# Editing a nanobody against a Sphingobium regulator

The target is a winged helix-turn-helix transcriptional regulator from an unclassified Sphingobium.

Target sequence: MRQVLFGVLSVVSANPGINQANVGRVLGIARPNMVALVTELTGHGWVERHADNVDRRAFALNLTAAGEQALTRALDLIKEHEEHMLRGLNASDRRTLIKLLARIETRADGT

Starting nanobody, numbered sequentially: EVQLVESGGGLVQAGGSLRLSCAASGRTSKNSKVGWFRQAPGKERTFVARIIWNGGSVYYADSVKGRFTISRDNAKNTVYLQMNSLKPEDTAIYYCAAFAQIGVAILLRYWGQGTQVTVSS

Modelled complex:
């Protein structure tokens, strides 16, 4: 799975019903590229789209059951890679790293 | 930092019911969604159901739709999976998973240790 597809699945997973334009804004992806990505994701059967009730020209996005499985498999592969990369860190060190990363992301959202 | 504890598994006859619980604890107070997955021996873990914490939106795999119901109790920080009309093919270890969105692009996923469900014919 390409990183950009994983990014789209992750955002949609956490925000069912998010419209396609907002996914593009959040990820910094231009509209033509978003159209292509969503077409690819629906072609895999991972994402379904519905007409947005507020803006009929927009599509609301949800993960299908297959999309939920694909996301989980990708997260498992990422965890395997992280376990290899982090093999010198104990559980306490890894929890500290996660906390620090979360604080960095929170500041980026707030600025 | 989210810890998940599943309970409620066991042995039941086909057609029977079980209710699974997933209690969440830890420093992160807000999960974006909680899901149930299951894994039969020698197979990969497969999606069962999920519930979105804000608004309570639910979604089910086709194989369980109409038989299983996912719900939550905000006061107890617990998610339930009510399983009715159980079939032998529902036999698996059931895992709950919590998904926490951190910022724009970070999705953290936490697993529980699993609870065994065995449905005898």

Every structure and change in binding described here is computed, not measured.

## Step 1: p.Tyr59Ile, p.Phe99Tyr

Do nanobody edits p.Tyr59Ile and p.Phe99Tyr impair binding?

Prediction: Not at all; they enhance it. This variant becomes the reference, the design that edits build on until another beats it.

In the nanobody's CDR2 loop, position 59 switches its packing from target Thr64 to Ala65. In CDR3, Phe99 rests against target Leu75, whereas Tyr99 only grazes Thr72 and Leu75. These contacts don't explain the gain.

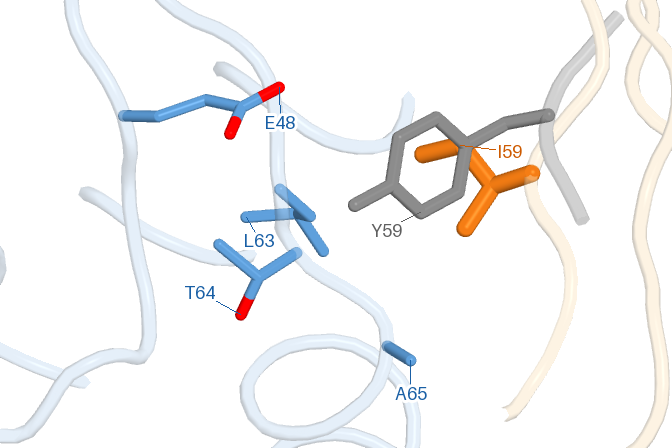
The p.Tyr59Ile edit (old side chain gray, new orange) with target Leu63, Thr64 and Ala65 (blue). Each close-up shows one of several predicted models, with close polar atoms joined by dashes; some don't hold up in repeat predictions, and the text doesn't count them.

## Step 2: p.Ile52Asp, p.Leu107Ile

Will p.Ile52Asp with p.Leu107Ile improve, impair or maintain binding?

Prediction: Likely impair it, severely.

CDR2's Ile52 lies against target Pro16, which offers little to a charged aspartate, and that contact fades. CDR3's position 107 leaves target Ser10. The pose shifts, costing binder Lys33 its salt bridge to target Glu68.

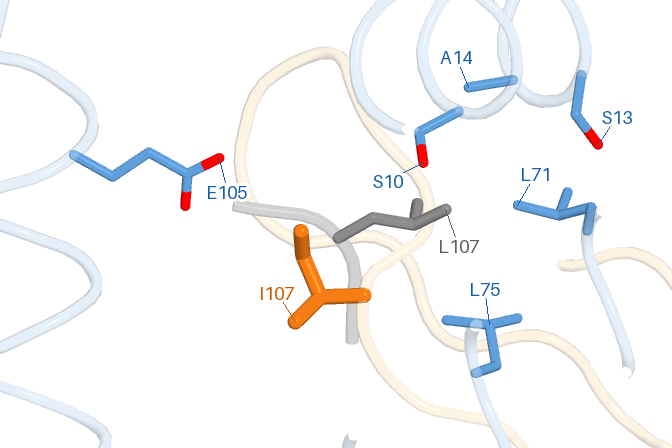
The p.Leu107Ile edit with target Ser10, Leu75 and Glu105.

## Step 3: p.Arg50Tyr, p.Ile59Met

Are p.Arg50Tyr and p.Ile59Met harmful or helpful?

Prediction: Very harmful, apparently.

Neutral tyrosine cannot keep the salt bridge from CDR2's Arg50 to target Glu68. That may be the cause, but no reliable pose emerges to show what either new residue does.

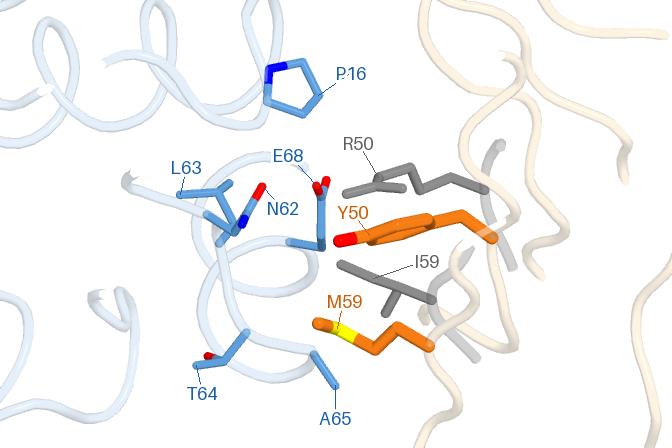
Edits p.Arg50Tyr and p.Ile59Met with target Ala65 and Glu68.

## Step 4: p.Lys33Thr, p.Ile106Pro

Claim: p.Lys33Thr with p.Ile106Pro beats the reference. Agree or disagree?

Prediction: Disagree; it binds worse.

CDR1's Lys33 hydrogen-bonds to target Ser13 and pairs with Glu68; short, neutral threonine does neither. CDR3's position 106 makes little contact either way. The pose moves, breaking binder Arg109's salt bridge to target Asp76.

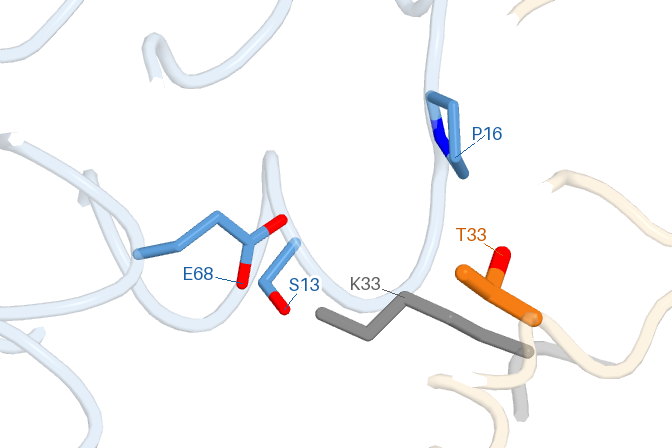
The p.Lys33Thr edit with target Ser13, Pro16 and Glu68.

## Step 5: p.Asn31Ser, p.Arg109Phe

Is binding impaired by p.Asn31Ser and p.Arg109Phe?

Prediction: Yes, it's impaired.

CDR1's position 31 has no lasting contact before or after. In a shifted pose, CDR3's Phe109 leans on target Leu75 and Asp76, but forfeits arginine's salt bridge and its hydrogen bond to target Thr72's backbone.

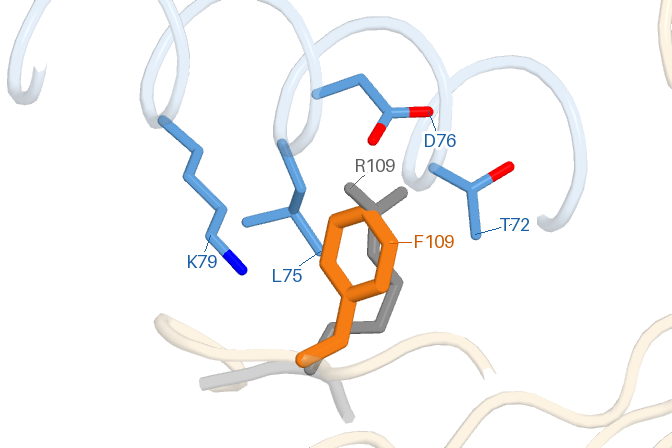
The p.Arg109Phe edit with target Thr72, Leu75 and Asp76.

## Step 6: p.Gln101Arg, p.Leu108Gly, p.Arg109Leu

Will p.Gln101Arg, p.Leu108Gly and p.Arg109Leu improve, impair or maintain binding?

Prediction: Likely improve it. All three CDR3 edits join the reference.

Where Gln101 simply rests on target Ala14, Arg101 hydrogen-bonds to that residue's backbone and to Asn15. Leu109 sacrifices the salt bridge but covers target Thr72, Leu75 and Asp76, its backbone bonding to Lys79. Position 108, previously unengaged, brushes target Leu75, and binder Tyr99 gains a hydrogen bond to target Thr72. No single edit can take the credit.

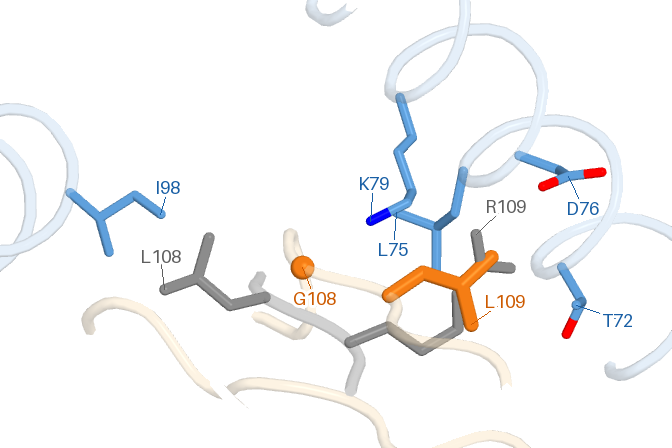
Edits p.Arg109Leu and p.Leu108Gly with target Thr72, Leu75, Asp76 and Lys79.

## Step 7: p.Arg101Lys, p.Leu109Lys

Do p.Arg101Lys and p.Leu109Lys harm or help?

Prediction: They appear to harm binding.

Lys101 keeps the charge but loses both hydrogen bonds, suggesting that arginine's branched tip matters. Lys109 bonds to target Thr72 but lets go of Asp76 and Lys79.

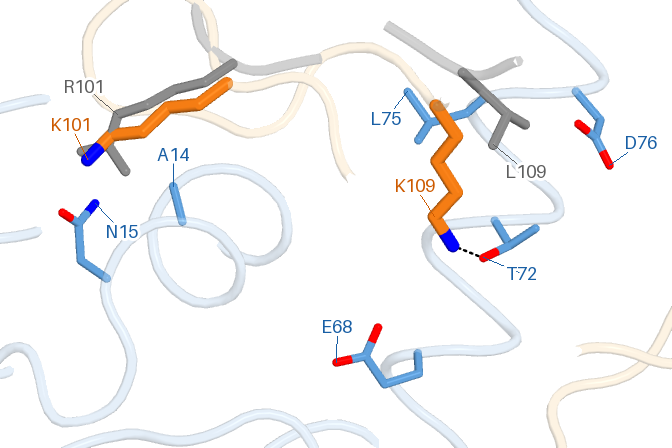
Edits p.Arg101Lys and p.Leu109Lys with target Ala14, Asn15 and Thr72.

## Step 8: p.Gly103Arg, p.Gly108Val, p.Tyr110Phe

Claim: p.Gly103Arg, p.Gly108Val and p.Tyr110Phe make a better binder. Agree?

Prediction: Disagree; it binds far worse.

The original CDR3 residues only skim target Glu105, Leu75 and Lys79, respectively. The variant cannot be placed reliably; perhaps the loop needs glycine's flexibility.

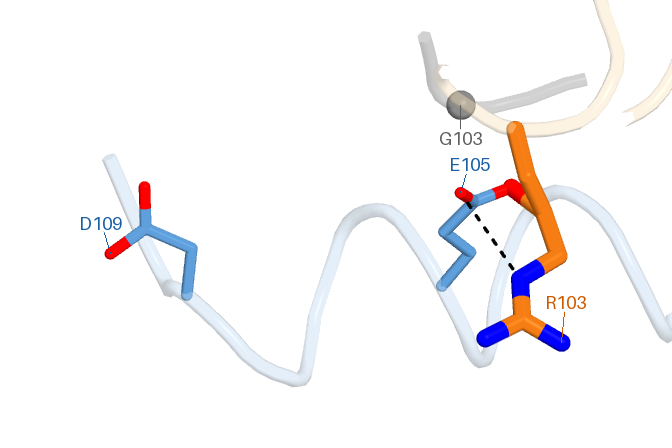
The p.Gly103Arg edit with target Glu105 and Asp109.

## Step 9: p.Arg101Ile, p.Val104Thr

Do p.Arg101Ile and p.Val104Thr impair binding?

Prediction: Yes, greatly.

Nonpolar Ile101 cannot replace arginine's hydrogen bonds. In CDR3, Thr104 preserves valine's packing against target Val26 but drops its backbone bond to Asn15, so both positions release that asparagine.

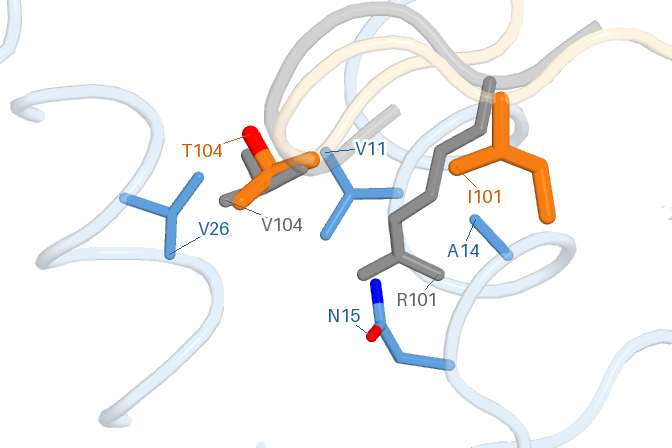
Edits p.Arg101Ile and p.Val104Thr with target Ala14, Asn15 and Val26.

## Step 10: p.Ile59Tyr, p.Leu109Tyr

Will p.Ile59Tyr with p.Leu109Tyr improve, impair or maintain binding?

Prediction: Likely impair it, badly.

Ile59 meets target Ala65, and Leu109 fits along the target helix around Leu75. Larger rings may crowd these sites, though without a dependable pose this is conjecture.

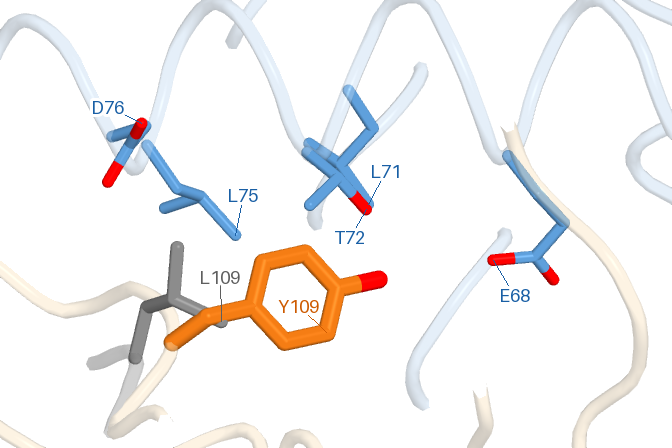
The p.Leu109Tyr edit, overlaid on the reference pose, with target Thr72, Leu75 and Asp76.

## Step 11: p.Ala105Phe, p.Ile106Ser

Are p.Ala105Phe and p.Ile106Ser harmful or helpful?

Prediction: Very harmful, it seems.

In the reference's CDR3, Ala105 nestles against target Ser10 and Val11. Binder Ile106 now covers target Ser13 and Ala14 and bonds backbone-to-backbone with Ser10. Phenylalanine may be too bulky and serine too small, but the variant's pose is uncertain.

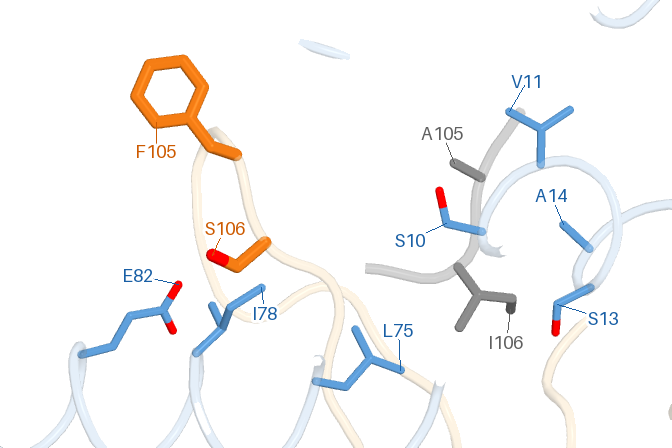
Edits p.Ala105Phe and p.Ile106Ser, overlaid on the reference pose, with target Ser10, Val11 and Ala14.

## Step 12: p.Asn31Thr, p.Ile59Leu

Claim: p.Asn31Thr with p.Ile59Leu beats the reference. Agree or disagree?

Prediction: Agree, it binds better. Both edits carry forward.

Position 31 still makes no stable contact, while position 59 moves from target Ala65 to Thr64. Leucine's branching may suit this loop better, although the edits aren't tested separately.

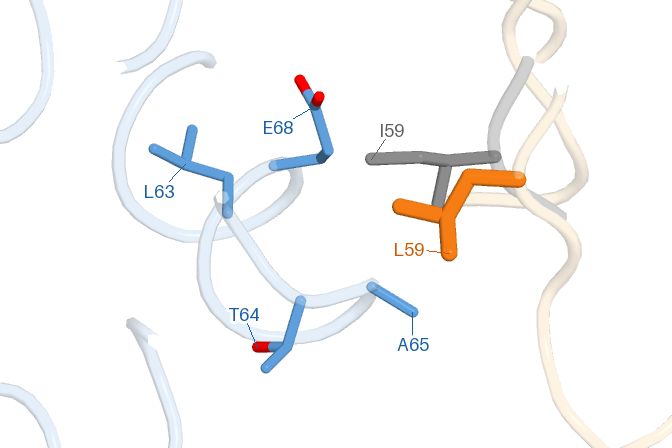
The p.Ile59Leu edit with target Thr64 and Ala65.

## Step 13: p.Leu59Tyr, p.Tyr110Ile

Is binding impaired by p.Leu59Tyr and p.Tyr110Ile?

Prediction: Yes, it weakens.

Tyr59 keeps target Thr64 and adds Ala65, while Ile110 grazes target Lys79 as tyrosine does. The contacts leave this loss unexplained.

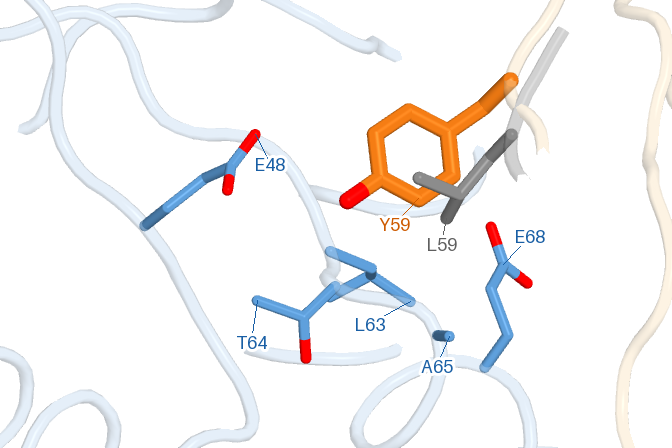
The p.Leu59Tyr edit with target Thr64 and Ala65.

## Step 14: p.Tyr99Arg, p.Arg101Ile

Will p.Tyr99Arg with p.Arg101Ile improve, impair or maintain binding?

Prediction: Likely impair it, sharply.

Arg99 retains tyrosine's contacts and adds a salt bridge to target Glu68. However, Ile101 again loses the bonds to target Ala14 and Asn15, and framework residues Phe37 and Arg45 release target Gln69. Those losses plausibly outweigh the new bridge.

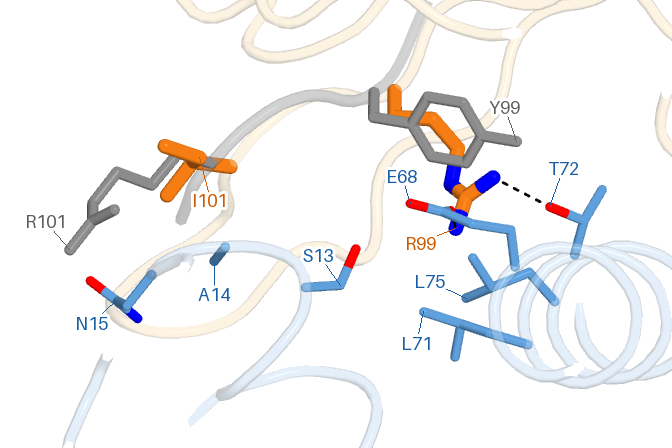
Edits p.Tyr99Arg and p.Arg101Ile with target Ala14, Asn15 and Glu68.

## Step 15: p.Arg50Lys, p.Gly108His

Do p.Arg50Lys and p.Gly108His harm or help?

Prediction: They apparently do great harm.

Arg50 both presses against target Glu68 and pairs with its charge, which shorter lysine may not manage. Histidine also adds bulk where Gly108 skims target Leu75. No trustworthy pose distinguishes these explanations.

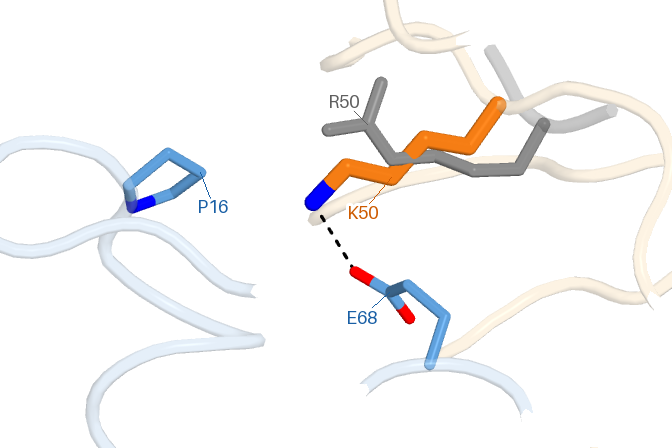
The p.Arg50Lys edit with target Pro16 and Glu68.

## Step 16: p.Leu59Tyr, p.Tyr99Phe, p.Leu109Phe

Claim: p.Leu59Tyr, p.Tyr99Phe and p.Leu109Phe improve on the reference. Agree?

Prediction: Disagree; binding is far worse.

Rings replace the leucines facing target Thr64 and Leu75, and position 99 loses the hydroxyl suited to bonding with target Thr72. Any could matter, since the new pose is unresolved.

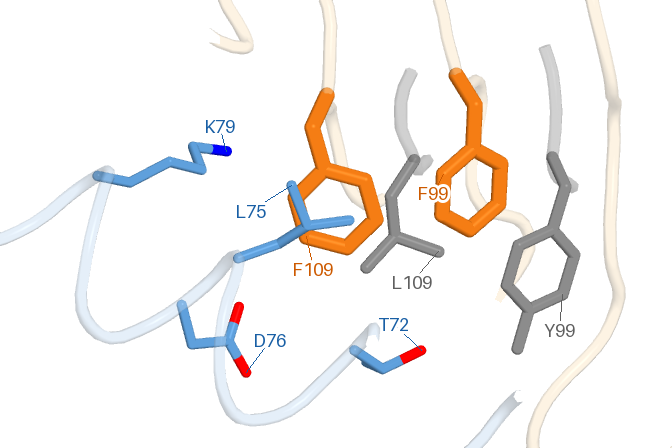
Edits p.Tyr99Phe and p.Leu109Phe with target Thr72, Leu75 and Asp76.

## Step 17: p.Ala100Gln, p.Val104Trp, p.Ile106His

Do p.Ala100Gln, p.Val104Trp and p.Ile106His impair binding?

Prediction: Yes, they do.

CDR3's position 100 stays unengaged. Trp104 touches target Asn15 and Val26 but lacks valine's backbone bond. His106 and neighboring Ala105 lose their hold on the target's Ser10–Ala14 stretch, suggesting a disturbed loop.

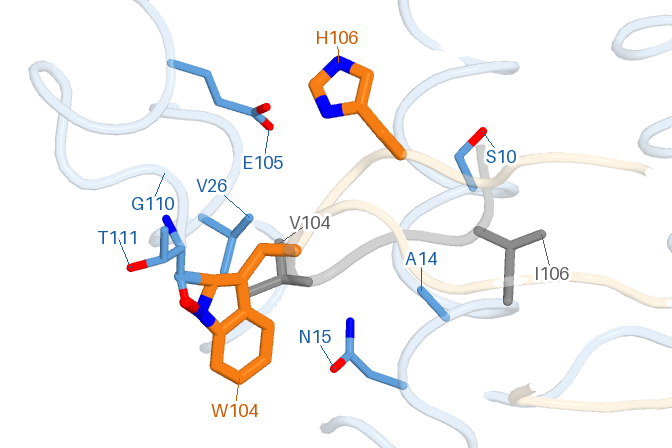
Edits p.Val104Trp and p.Ile106His with target Ser10, Asn15 and Val26.

## Step 18: p.Tyr99Phe, p.Tyr110Pro

Will p.Tyr99Phe with p.Tyr110Pro improve, impair or maintain binding?

Prediction: Likely impair it, heavily.

Phe99 keeps target Leu75 but loses the hydrogen bond to Thr72. Pro110 still brushes target Lys79, yet its rigid backbone may reshape CDR3, where Ala105 loses its packing.

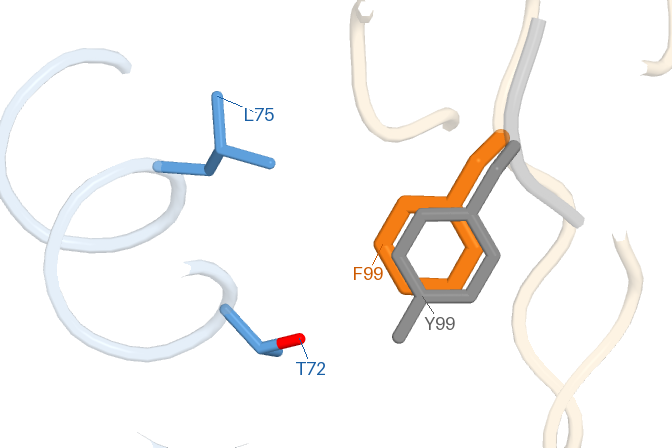
The p.Tyr99Phe edit with target Thr72 and Leu75.

## Step 19: p.Leu59Pro, p.Ile106Leu, p.Tyr110His

Are p.Leu59Pro, p.Ile106Leu and p.Tyr110His harmful or helpful?

Prediction: Very harmful, apparently.

Pro59 trades packing against target Thr64 for glancing contacts. Leu106 still covers target Ser13 and Ala14 but loses the backbone bond to Ser10, and His110 slips away from target Lys79.

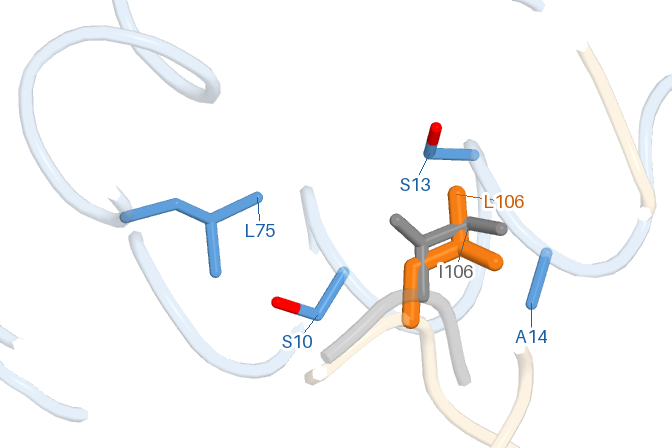
The p.Ile106Leu edit with target Ser10, Ser13 and Ala14.

## What this target wants from a binder

The best design comes from step 12 and is predicted to bind far better than the start. It carries p.Asn31Thr, p.Tyr59Leu, p.Phe99Tyr, p.Gln101Arg, p.Leu108Gly and p.Arg109Leu.

Final sequence: EVQLVESGGGLVQAGGSLRLSCAASGRTSKTSKVGWFRQAPGKERTFVARIIWNGGSVLYADSVKGRFTISRDNAKNTVYLQMNSLKPEDTAIYYCAAYARIGVAILGLYWGQGTQVTVSS

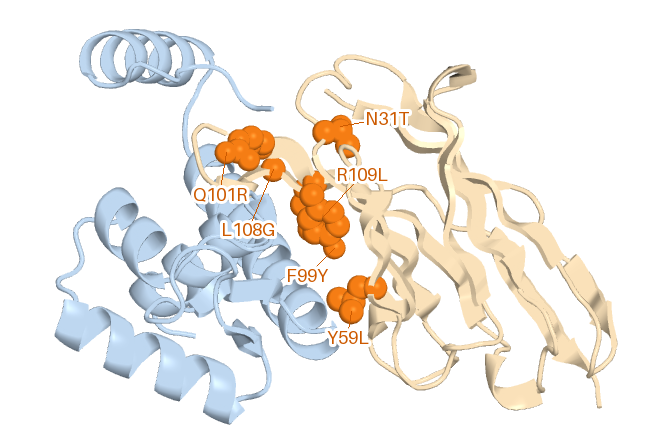
The final complex, with the target pale blue, the binder pale orange and changed side chains as orange spheres.

Because edits come in groups, each position's role is inferred. The predictions favor positive Lys33 and Arg50 beside target Glu68, Arg101 donating hydrogen bonds to target Ala14 and Asn15, and Tyr99's hydroxyl at target Thr72.

For packing, they favor aliphatic side chains: Ile52 on target Pro16, Leu59 on target Thr64 and Leu109 around target Leu75, supported by framework aromatics Phe37, Phe47 and Trp111. Binder Val104, Ala105 and Ile106 add a close fit and backbone bonds along target Ser10–Asn15.

They disfavor variants that put aromatic rings at binder positions 59, 104, 105 or 109, enlarge Gly108, or replace Arg50 or Arg101, even with lysine.